Antibody variants against a bacterial toxin

The surface this antibody Fv covers on its target, a bacterial toxin, is made of short helices and the loops between them. Aromatic and aliphatic side chains lie there alongside several acidic residues and a lysine.

The target sequence is: MQTSPAIPRREDNPCPSPIAAWQQLMTYLLEKHYGLMLNDTPFCEENVIQEHIDAGITLVNAVNFLVEKYELVRIDRDGFNWQEQSPFLTAVDVLRARRATGLLKA

The starting design is: VH: QVQLVQSGAEVKKPGASVKVSCKASGYTLELFEINWMRQAPGQGLEWMGWILAKLRKLTYADKFQGRVTFTLDTSISTAYMELSRLRSDDTAVYYCAREPANVFSGFAYWGQGTLVTVSS VL: DVVMTQSPLSLPVTLGQPASISCRSSQSLLDSNGFTYLHWYLQKPGQSPQLLIYLASNRASGVPDRFSGSGSGTDFTLKISRVEAEDVGVYYCMQSLQTPPTFGQGTKLEIK

Folding the sequences together gives this model.
Amino acid sequence: MQTSPAIPRREDNPCPSPIAAWQQLMTYLLEKHYGLMLNDTPFCEENVIQEHIDAGITLVNAVNFLVEKYELVRIDRDGFNWQEQSPFLTAVDVLRARRATGLLKA
Amino acid sequence: QVQLVQSGAEVKKPGASVKVSCKASGYTLELFEINWMRQAPGQGLEWMGWILAKLRKLTYADKFQGRVTFTLDTSISTAYMELSRLRSDDTAVYYCAREPANVFSGFAYWGQGTLVTVSS
Amino acid sequence: DVVMTQSPLSLPVTLGQPASISCRSSQSLLDSNGFTYLHWYLQKPGQSPQLLIYLASNRASGVPDRFSGSGSGTDFTLKISRVEAEDVGVYYCMQSLQTPPTFGQGTKLEIK
Repeated sequence: MQTSPAIPRREDNPCPSPIAAWQQLMTYLLEKHYGLMLNDTPFCEENVIQEHIDAGITLVNAVNFLVEKYELVRIDRDGFNWQEQSPFLTAVDVLRARRATGLLKA
Repeated sequence: QVQLVQSGAEVKKPGASVKVSCKASGYTLELFEINWMRQAPGQGLEWMGWILAKLRKLTYADKFQGRVTFTLDTSISTAYMELSRLRSDDTAVYYCAREPANVFSGFAYWGQGTLVTVSS
Repeated sequence: DVVMTQSPLSLPVTLGQPASISCRSSQSLLDSNGFTYLHWYLQKPGQSPQLLIYLASNRASGVPDRFSGSGSGTDFTLKISRVEAEDVGVYYCMQSLQTPPTFGQGTKLEIK
């Protein structure tokens, strides 16, 4: 009796943990848009990230809190009216960050 | 675990200065705001300001502007609050406090308090 | 400055009975992202304040589930479902939306 061998299931690469995903995205976003390293912020500590996740705070909200409270300035703004542009991260910024860091699903 | 341990009680005369220390352990001091509050005897809490050393940002409450100075010595993980030109109504317990791990919460970690008594 | 007003200022309670403390702010504590920057602290006799509730309704780590916070906008409530002897102290609400952060006057909870 000949059965077709089951196609081996692709070895699932585990998704990065939520903490690892935050670390990668925040590193990219802080560096690209504000010129900060992750270790310039409390988010270099994993328990800080975990507590934000546990409280239901999104990554965008966490960064934008820092932007607002500490009056951070985007370093990637140019053009004639740069001082009137919002300093905050947008959903588009996050989408580009996910693409750049490989955290978008194919 | 995060701990904040403050220096001991002080008795000062009017016109003097006091410098209260706040030694941090269990985290990297310069990455978080250190906030300073005080509580006069039998009264509520009053915010004095904060410092965030890594980003070189600080704010002094308007009431204390010109009399208070916040500094850190990161090599010994210690924050300092200095209040000058003391007067009797500066008698209070002074607290250092840190924001909790998430940036939206209030002050989760407090020092034990330092009583400063200003009397002639 | 945002004025925080607590009531009552003195709260005698029988052990095992519920307690409720009100806090009102002079302006809304709700931000554009839906977070309400209202926090509750307990200061036990001779101790520093300890965080009980943050963002109006979230219990801080290690806080018993008999403590709960509710409210939004300008009106907030801290409830203790069953008061225990260790709950004695002064309760403060605090807002952190506007600088300077400001505290209520305190509510002294005592066992009668």

Binder residues carry H: for the heavy chain or L: for the light chain, and target residues have no prefix. Numbering is sequential along each chain. All structures, and all verdicts on whether an edit strengthens, weakens or maintains binding, come from computation rather than measurement. Each variant is made from the best design so far, called the baseline, and compared with it.

The first variant, H:L52W, replaces a CDR-H2 leucine that rests against Y70. The modelled interface deteriorates. No reliable pose emerges, so the new contacts are unknown, but the indole may be too bulky for the space beside Y70. The leucine stays.

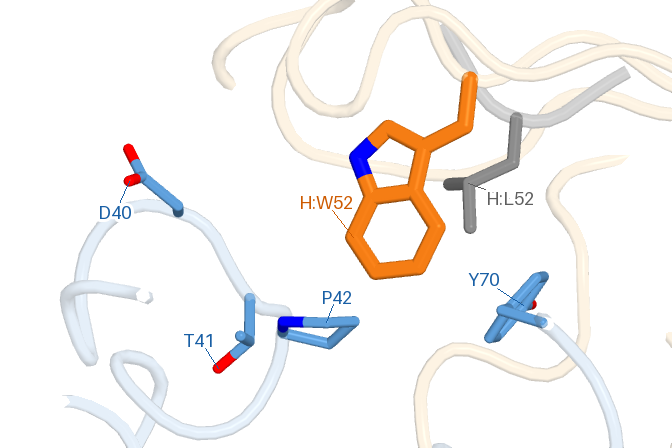
H:L52W with the old side chain in gray, the new one in orange, and target residues D40, T41, P42 and Y70 in blue. These views use one predicted model apiece and draw its polar contacts as dashes; only those that persist from model to model count as bonds in the text.

H:Y27F removes the hydroxyl from a CDR-H1 tyrosine that only grazes E45. Computed binding is about the same, and the edit is not kept. Phenylalanine grazes E45 too, and although H:E33 loses its packing against Y70, the hydroxyl appears to contribute little.

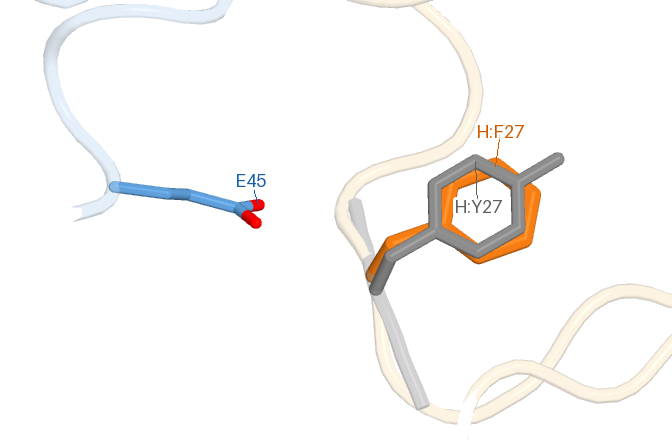
H:Y27F beside target residue E45.

In CDR-H3, H:A101L enlarges an alanine that lies against V48 and E51. The variant is level with the baseline by the score, so alanine remains. Leucine touches E51 but no longer V48, suggesting that its extra carbons find no useful surface to cover.

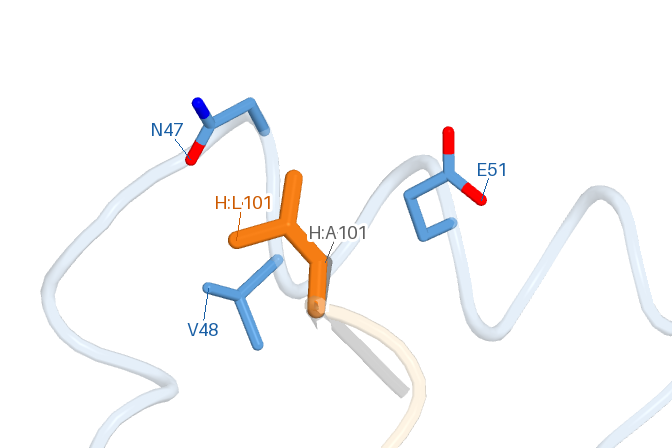
H:A101L with target residues N47, V48 and E51.

H:V103L lengthens a CDR-H3 valine that contacts H52 and F65 and hydrogen bonds to H52 through its backbone. The modelled interface improves. Leucine now sits against P42, F43, V48 and H52, and its longer reach probably fills this largely nonpolar patch better. The edit joins the baseline.

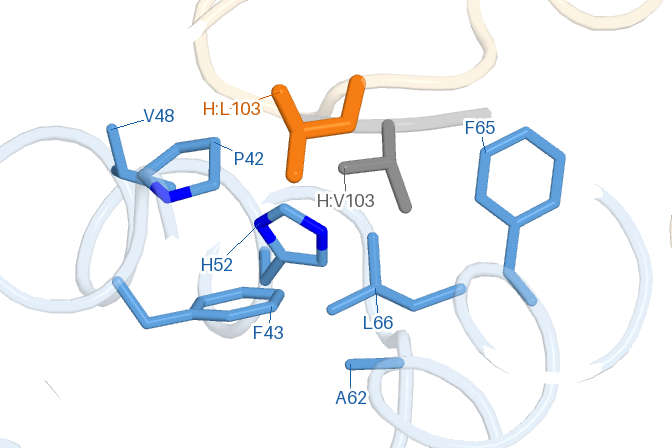
H:V103L among target residues P42, F43, V48, H52 and F65.

H:K54Q puts a neutral amide in place of a CDR-H2 lysine lying against D40. Computed binding goes down sharply. Glutamine still touches D40 and hydrogen bonds to it, but H:L31 loses its contacts with D40 and T41, and H:E33 its packing against Y70. A hydrogen bond seems a poor substitute for positive charge beside this aspartate, and lysine is retained.

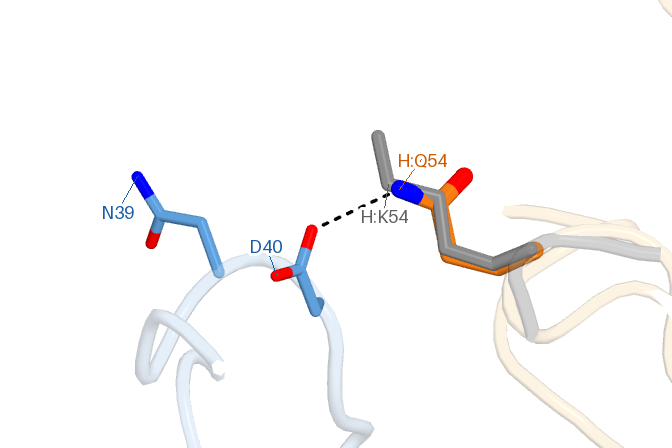
H:K54Q near target residues N39 and D40.

H:L55D exchanges a CDR-H2 leucine that leans on Y70 for aspartate. The variant is far inferior by the score and is set aside. Its placement on the target is uncertain, though a short, charged side chain would plausibly cover the tyrosine ring poorly and be costly to strip of water.

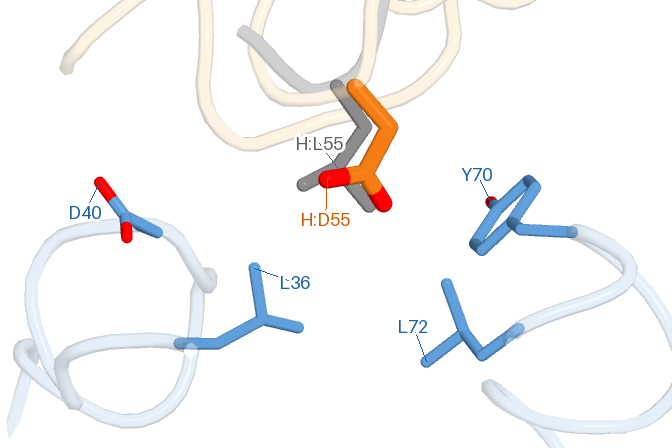
H:L55D laid onto the baseline's pose, with target residues L36, D40, Y70 and L72.

In CDR-H1, H:L31Q introduces a polar side chain where leucine covers D40 and T41. The modelled interface deteriorates greatly, so leucine stays. Glutamine hydrogen bonds to the backbone of N39 but gives up the earlier packing. Although this target loop is polar, close nonpolar contact with it is apparently worth more than the new bond.

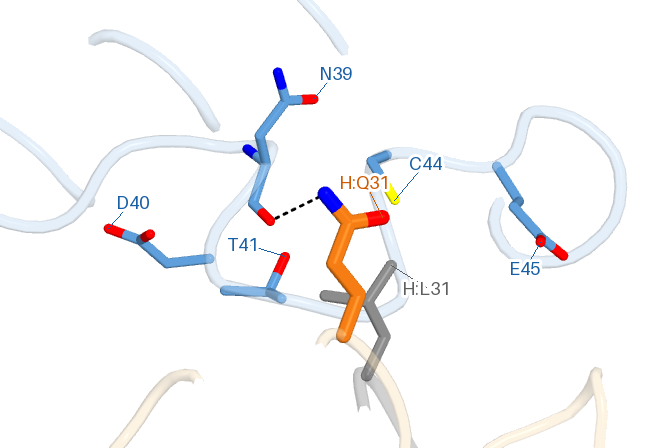
H:L31Q with target residues N39, D40, T41, C44 and E45.

H:F32V shrinks the neighbouring phenylalanine, whose ring lies across P42, E45 and V48. Computed binding goes down steeply, and the edit is dropped. Valine makes no lasting contact, and the binder shifts on the target. H:N102 gains a hydrogen bond to E51 and H:L103 reaches Y70, while packing is lost between H:E33 and Y70, H:W50 and K69, and H:A101 and V48. The ring may therefore help to seat the whole binder.

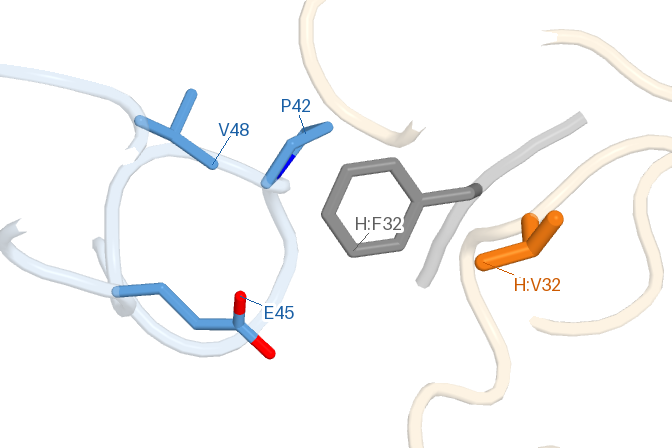
H:F32V facing target residues P42, E45 and V48.

H:F32D trades the same ring, with its contacts to P42, E45 and V48, for a carboxylate. By the score, this variant is also far inferior. The model cannot place it with confidence. Lost packing is a likely cause, perhaps compounded by repulsion from E45.

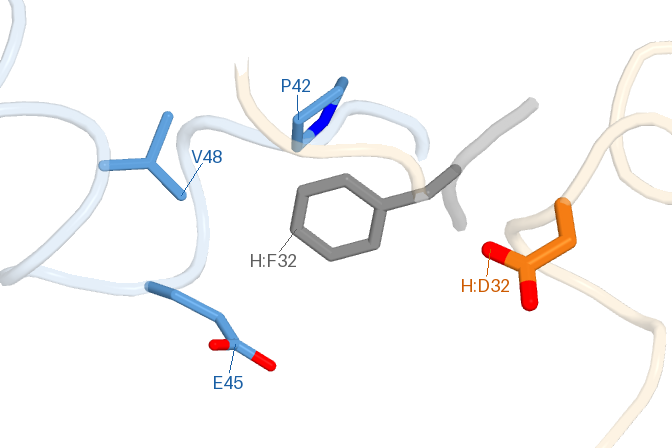
H:F32D with target residues P42, E45 and V48.

H:F32K puts the opposite charge over P42, E45 and V48, where it could in principle pair with the glutamate. The modelled interface again deteriorates severely, with no dependable pose. Since small nonpolar, acidic and basic replacements all fare badly, the broad ring itself is probably what matters. Phenylalanine remains.

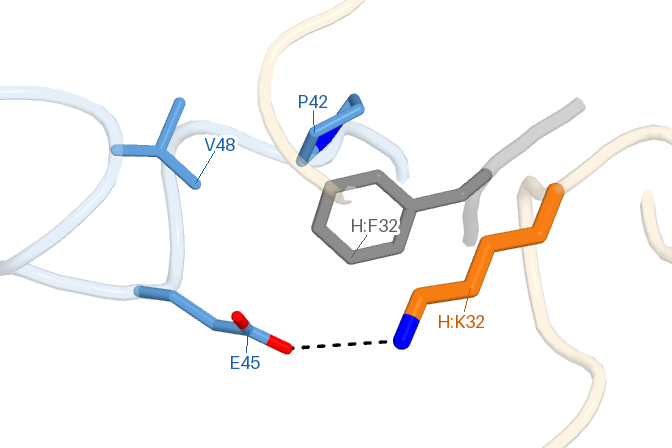
H:F32K beside target residues P42, E45 and V48.

H:K54L gives the lysine next to D40 a purely hydrocarbon replacement. Computed binding goes down by a wide margin, and lysine is kept. The resulting pose is too uncertain to interpret. Taken with the glutamine variant, this suggests that D40 favors a long, positively charged partner.

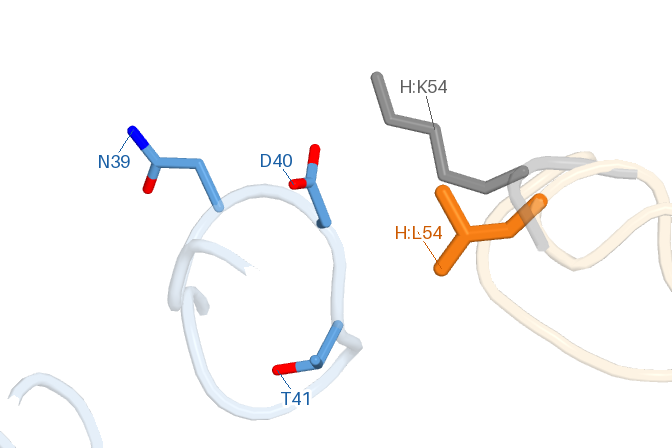
H:K54L near target residues N39, D40 and T41.

H:L103Y places an aromatic ring where leucine meets P42, F43, V48 and H52. The variant is much inferior by the score. Tyrosine touches P42 and L66 but leaves the rest of the patch. Elsewhere H:E99 gains a salt bridge to K69 and H:A101 a backbone hydrogen bond to E51, while H:W50 loses contact with K69. Tyrosine is probably too large or too polar for this site, so leucine stays.

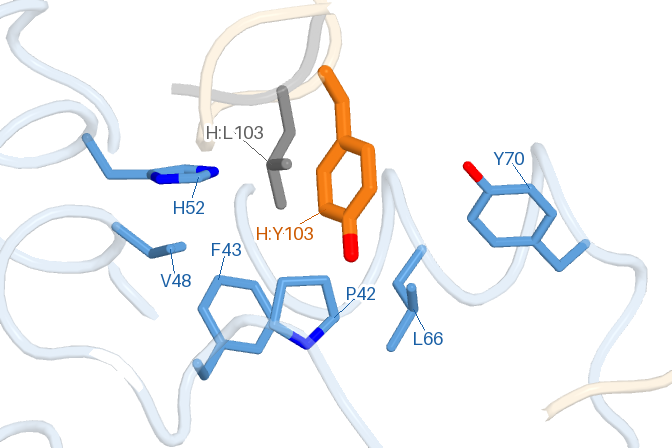
H:L103Y among target residues P42, F43, V48, H52, L66 and Y70.

H:L29F enlarges a CDR-H1 leucine that has no persistent contact with the target. Computed binding goes up. Phenylalanine has no such contact either, but H:T28 now hydrogen bonds to E45 and H:L31 reaches P42. The effect is presumably indirect, with the ring adjusting how the loop presents its other residues. This variant becomes the baseline.

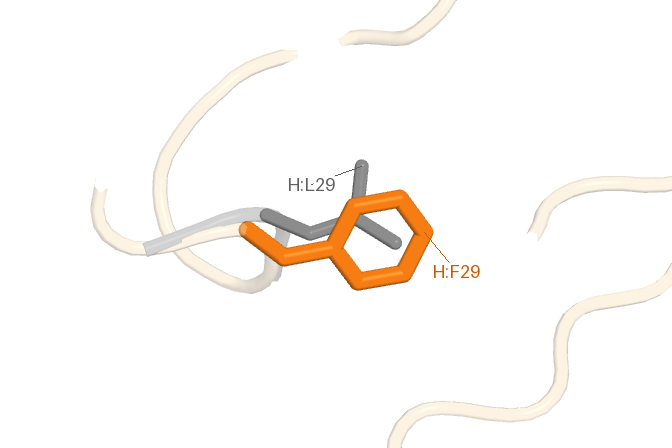
H:L29F, with no target residue close enough to be drawn.

H:E99L replaces a CDR-H3 glutamate that forms a salt bridge with K69. The modelled interface improves greatly, and the edit is carried forward. Leucine only brushes K69, and H:F32 loses contact with V48, so the contacts do not explain the gain. One possibility is that, with H:E33 available to pair with K69, burying another carboxylate costs more than its salt bridge returns.

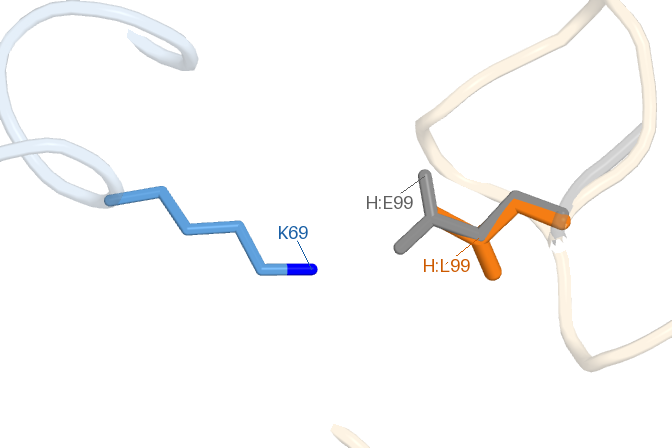
H:E99L beside target residue K69.

In CDR-L1, L:F35Y adds a hydroxyl to a ring resting on I57 and N61. Computed binding is essentially unchanged, and phenylalanine stays. Tyrosine keeps those contacts and hydrogen bonds to N61, while H:F104 loses its contact with N61. The gain and the loss may offset each other.

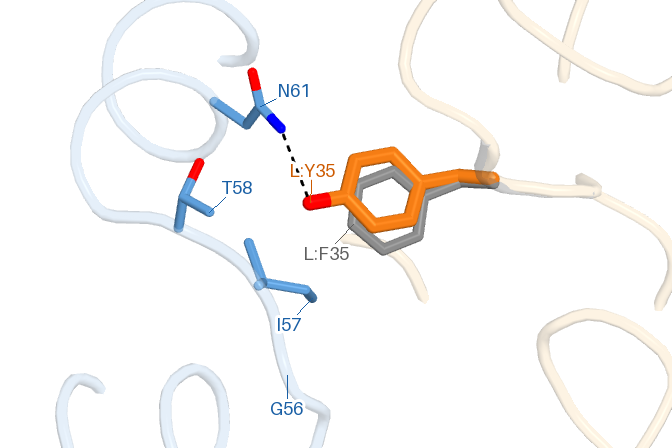
L:F35Y with target residues G56, I57, T58 and N61.

H:A101D brings a negative charge to the position where alanine touches V48 and E51. The modelled interface holds steady, so the edit is not adopted. Aspartate touches the same residues, and H:F32 regains V48. Tolerance of both leucine and an acid so near E51 suggests a position partly open to solvent.

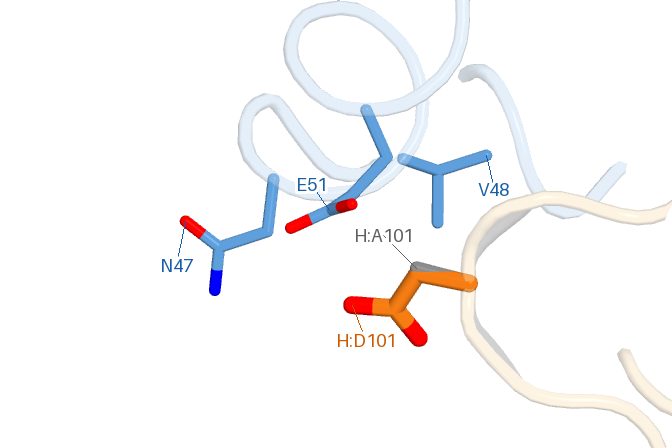
H:A101D near target residues N47, V48 and E51.

H:L99I moves the branch point of the leucine that brushes K69. The variant is comparable by the score, and the baseline stands. Isoleucine has no stable contact with the target, which implies that leucine's advantage over glutamate owes little to touching K69.

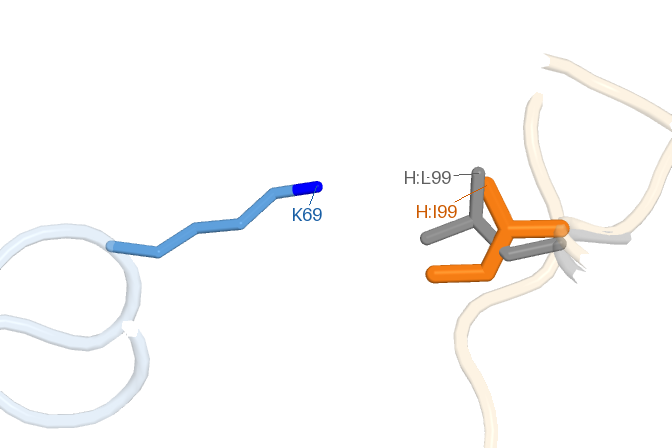
H:L99I with target residue K69.

H:L99H substitutes a polar ring for that same leucine at the edge of K69. Computed binding stays about where it was, and leucine is retained. Histidine hydrogen bonds to K69 without evident benefit. Because leucine, isoleucine and histidine perform alike, the earlier gain most likely comes from removing the negative charge.

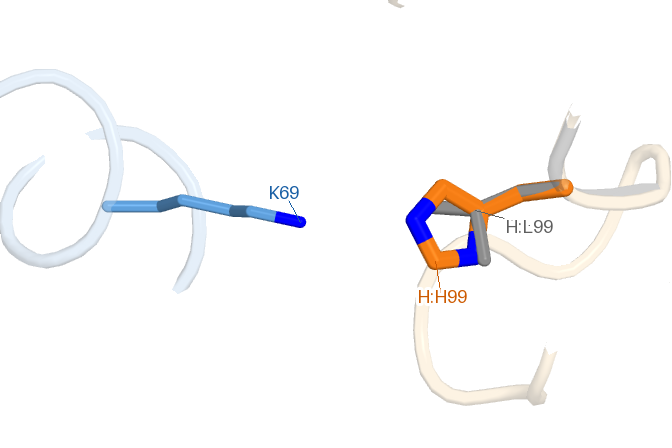
H:L99H next to target residue K69.

The best design of the series carries H:L29F/H:E99L/H:V103L. It is far superior to the starting design by the score, and its interface is predicted with confidence.

Its sequence is: VH: QVQLVQSGAEVKKPGASVKVSCKASGYTFELFEINWMRQAPGQGLEWMGWILAKLRKLTYADKFQGRVTFTLDTSISTAYMELSRLRSDDTAVYYCARLPANLFSGFAYWGQGTLVTVSS VL: DVVMTQSPLSLPVTLGQPASISCRSSQSLLDSNGFTYLHWYLQKPGQSPQLLIYLASNRASGVPDRFSGSGSGTDFTLKISRVEAEDVGVYYCMQSLQTPPTFGQGTKLEIK

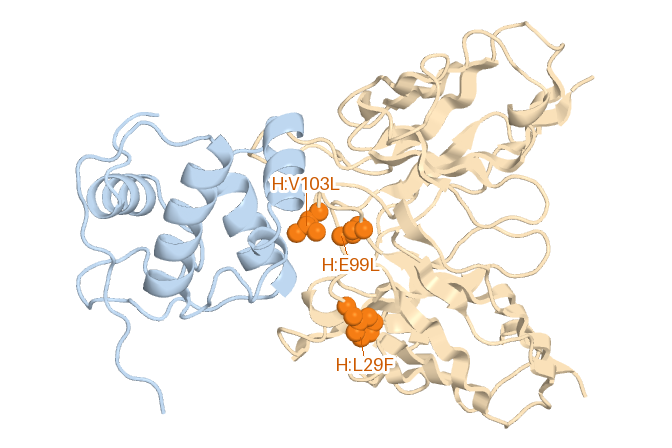
The whole final complex, with the target in pale blue, the binder in pale orange and the side chains that differ from the start as orange spheres.

Against this target, the predictions favor a binder that covers the helical face with well-fitted nonpolar side chains. Leucine suits H:103 better than valine or tyrosine, and in the final model it meets P42, F43, H52 and F65. Beside it, H:F104 covers H52, I57, N61, A62 and F65, with L:N33 and L:F35 adjoining at N61. Along the stretch from D40 to P42, the preferred residues are leucine at H:31, phenylalanine at H:32 and lysine at H:54, which forms a salt bridge with D40. Phenylalanine at H:29 appears to support CDR-H1 indirectly.

Around Y70, the predictions favor keeping the leucines at H:52 and H:55. H:E33 and H:W50 engage K69 and Y70, and H:K57 bonds to the Y70 backbone, although no variant tests these residues. H:99 does best without a negative charge, whereas H:27, H:101 and L:35 tolerate the replacements tried. The changes to avoid are loss of the ring at H:32 or the charge at H:54, large aromatics at H:52 or H:103, and polar groups in place of the packing leucines at H:31 and H:55. An added hydrogen bond or salt bridge is not by itself a reason to expect stronger binding.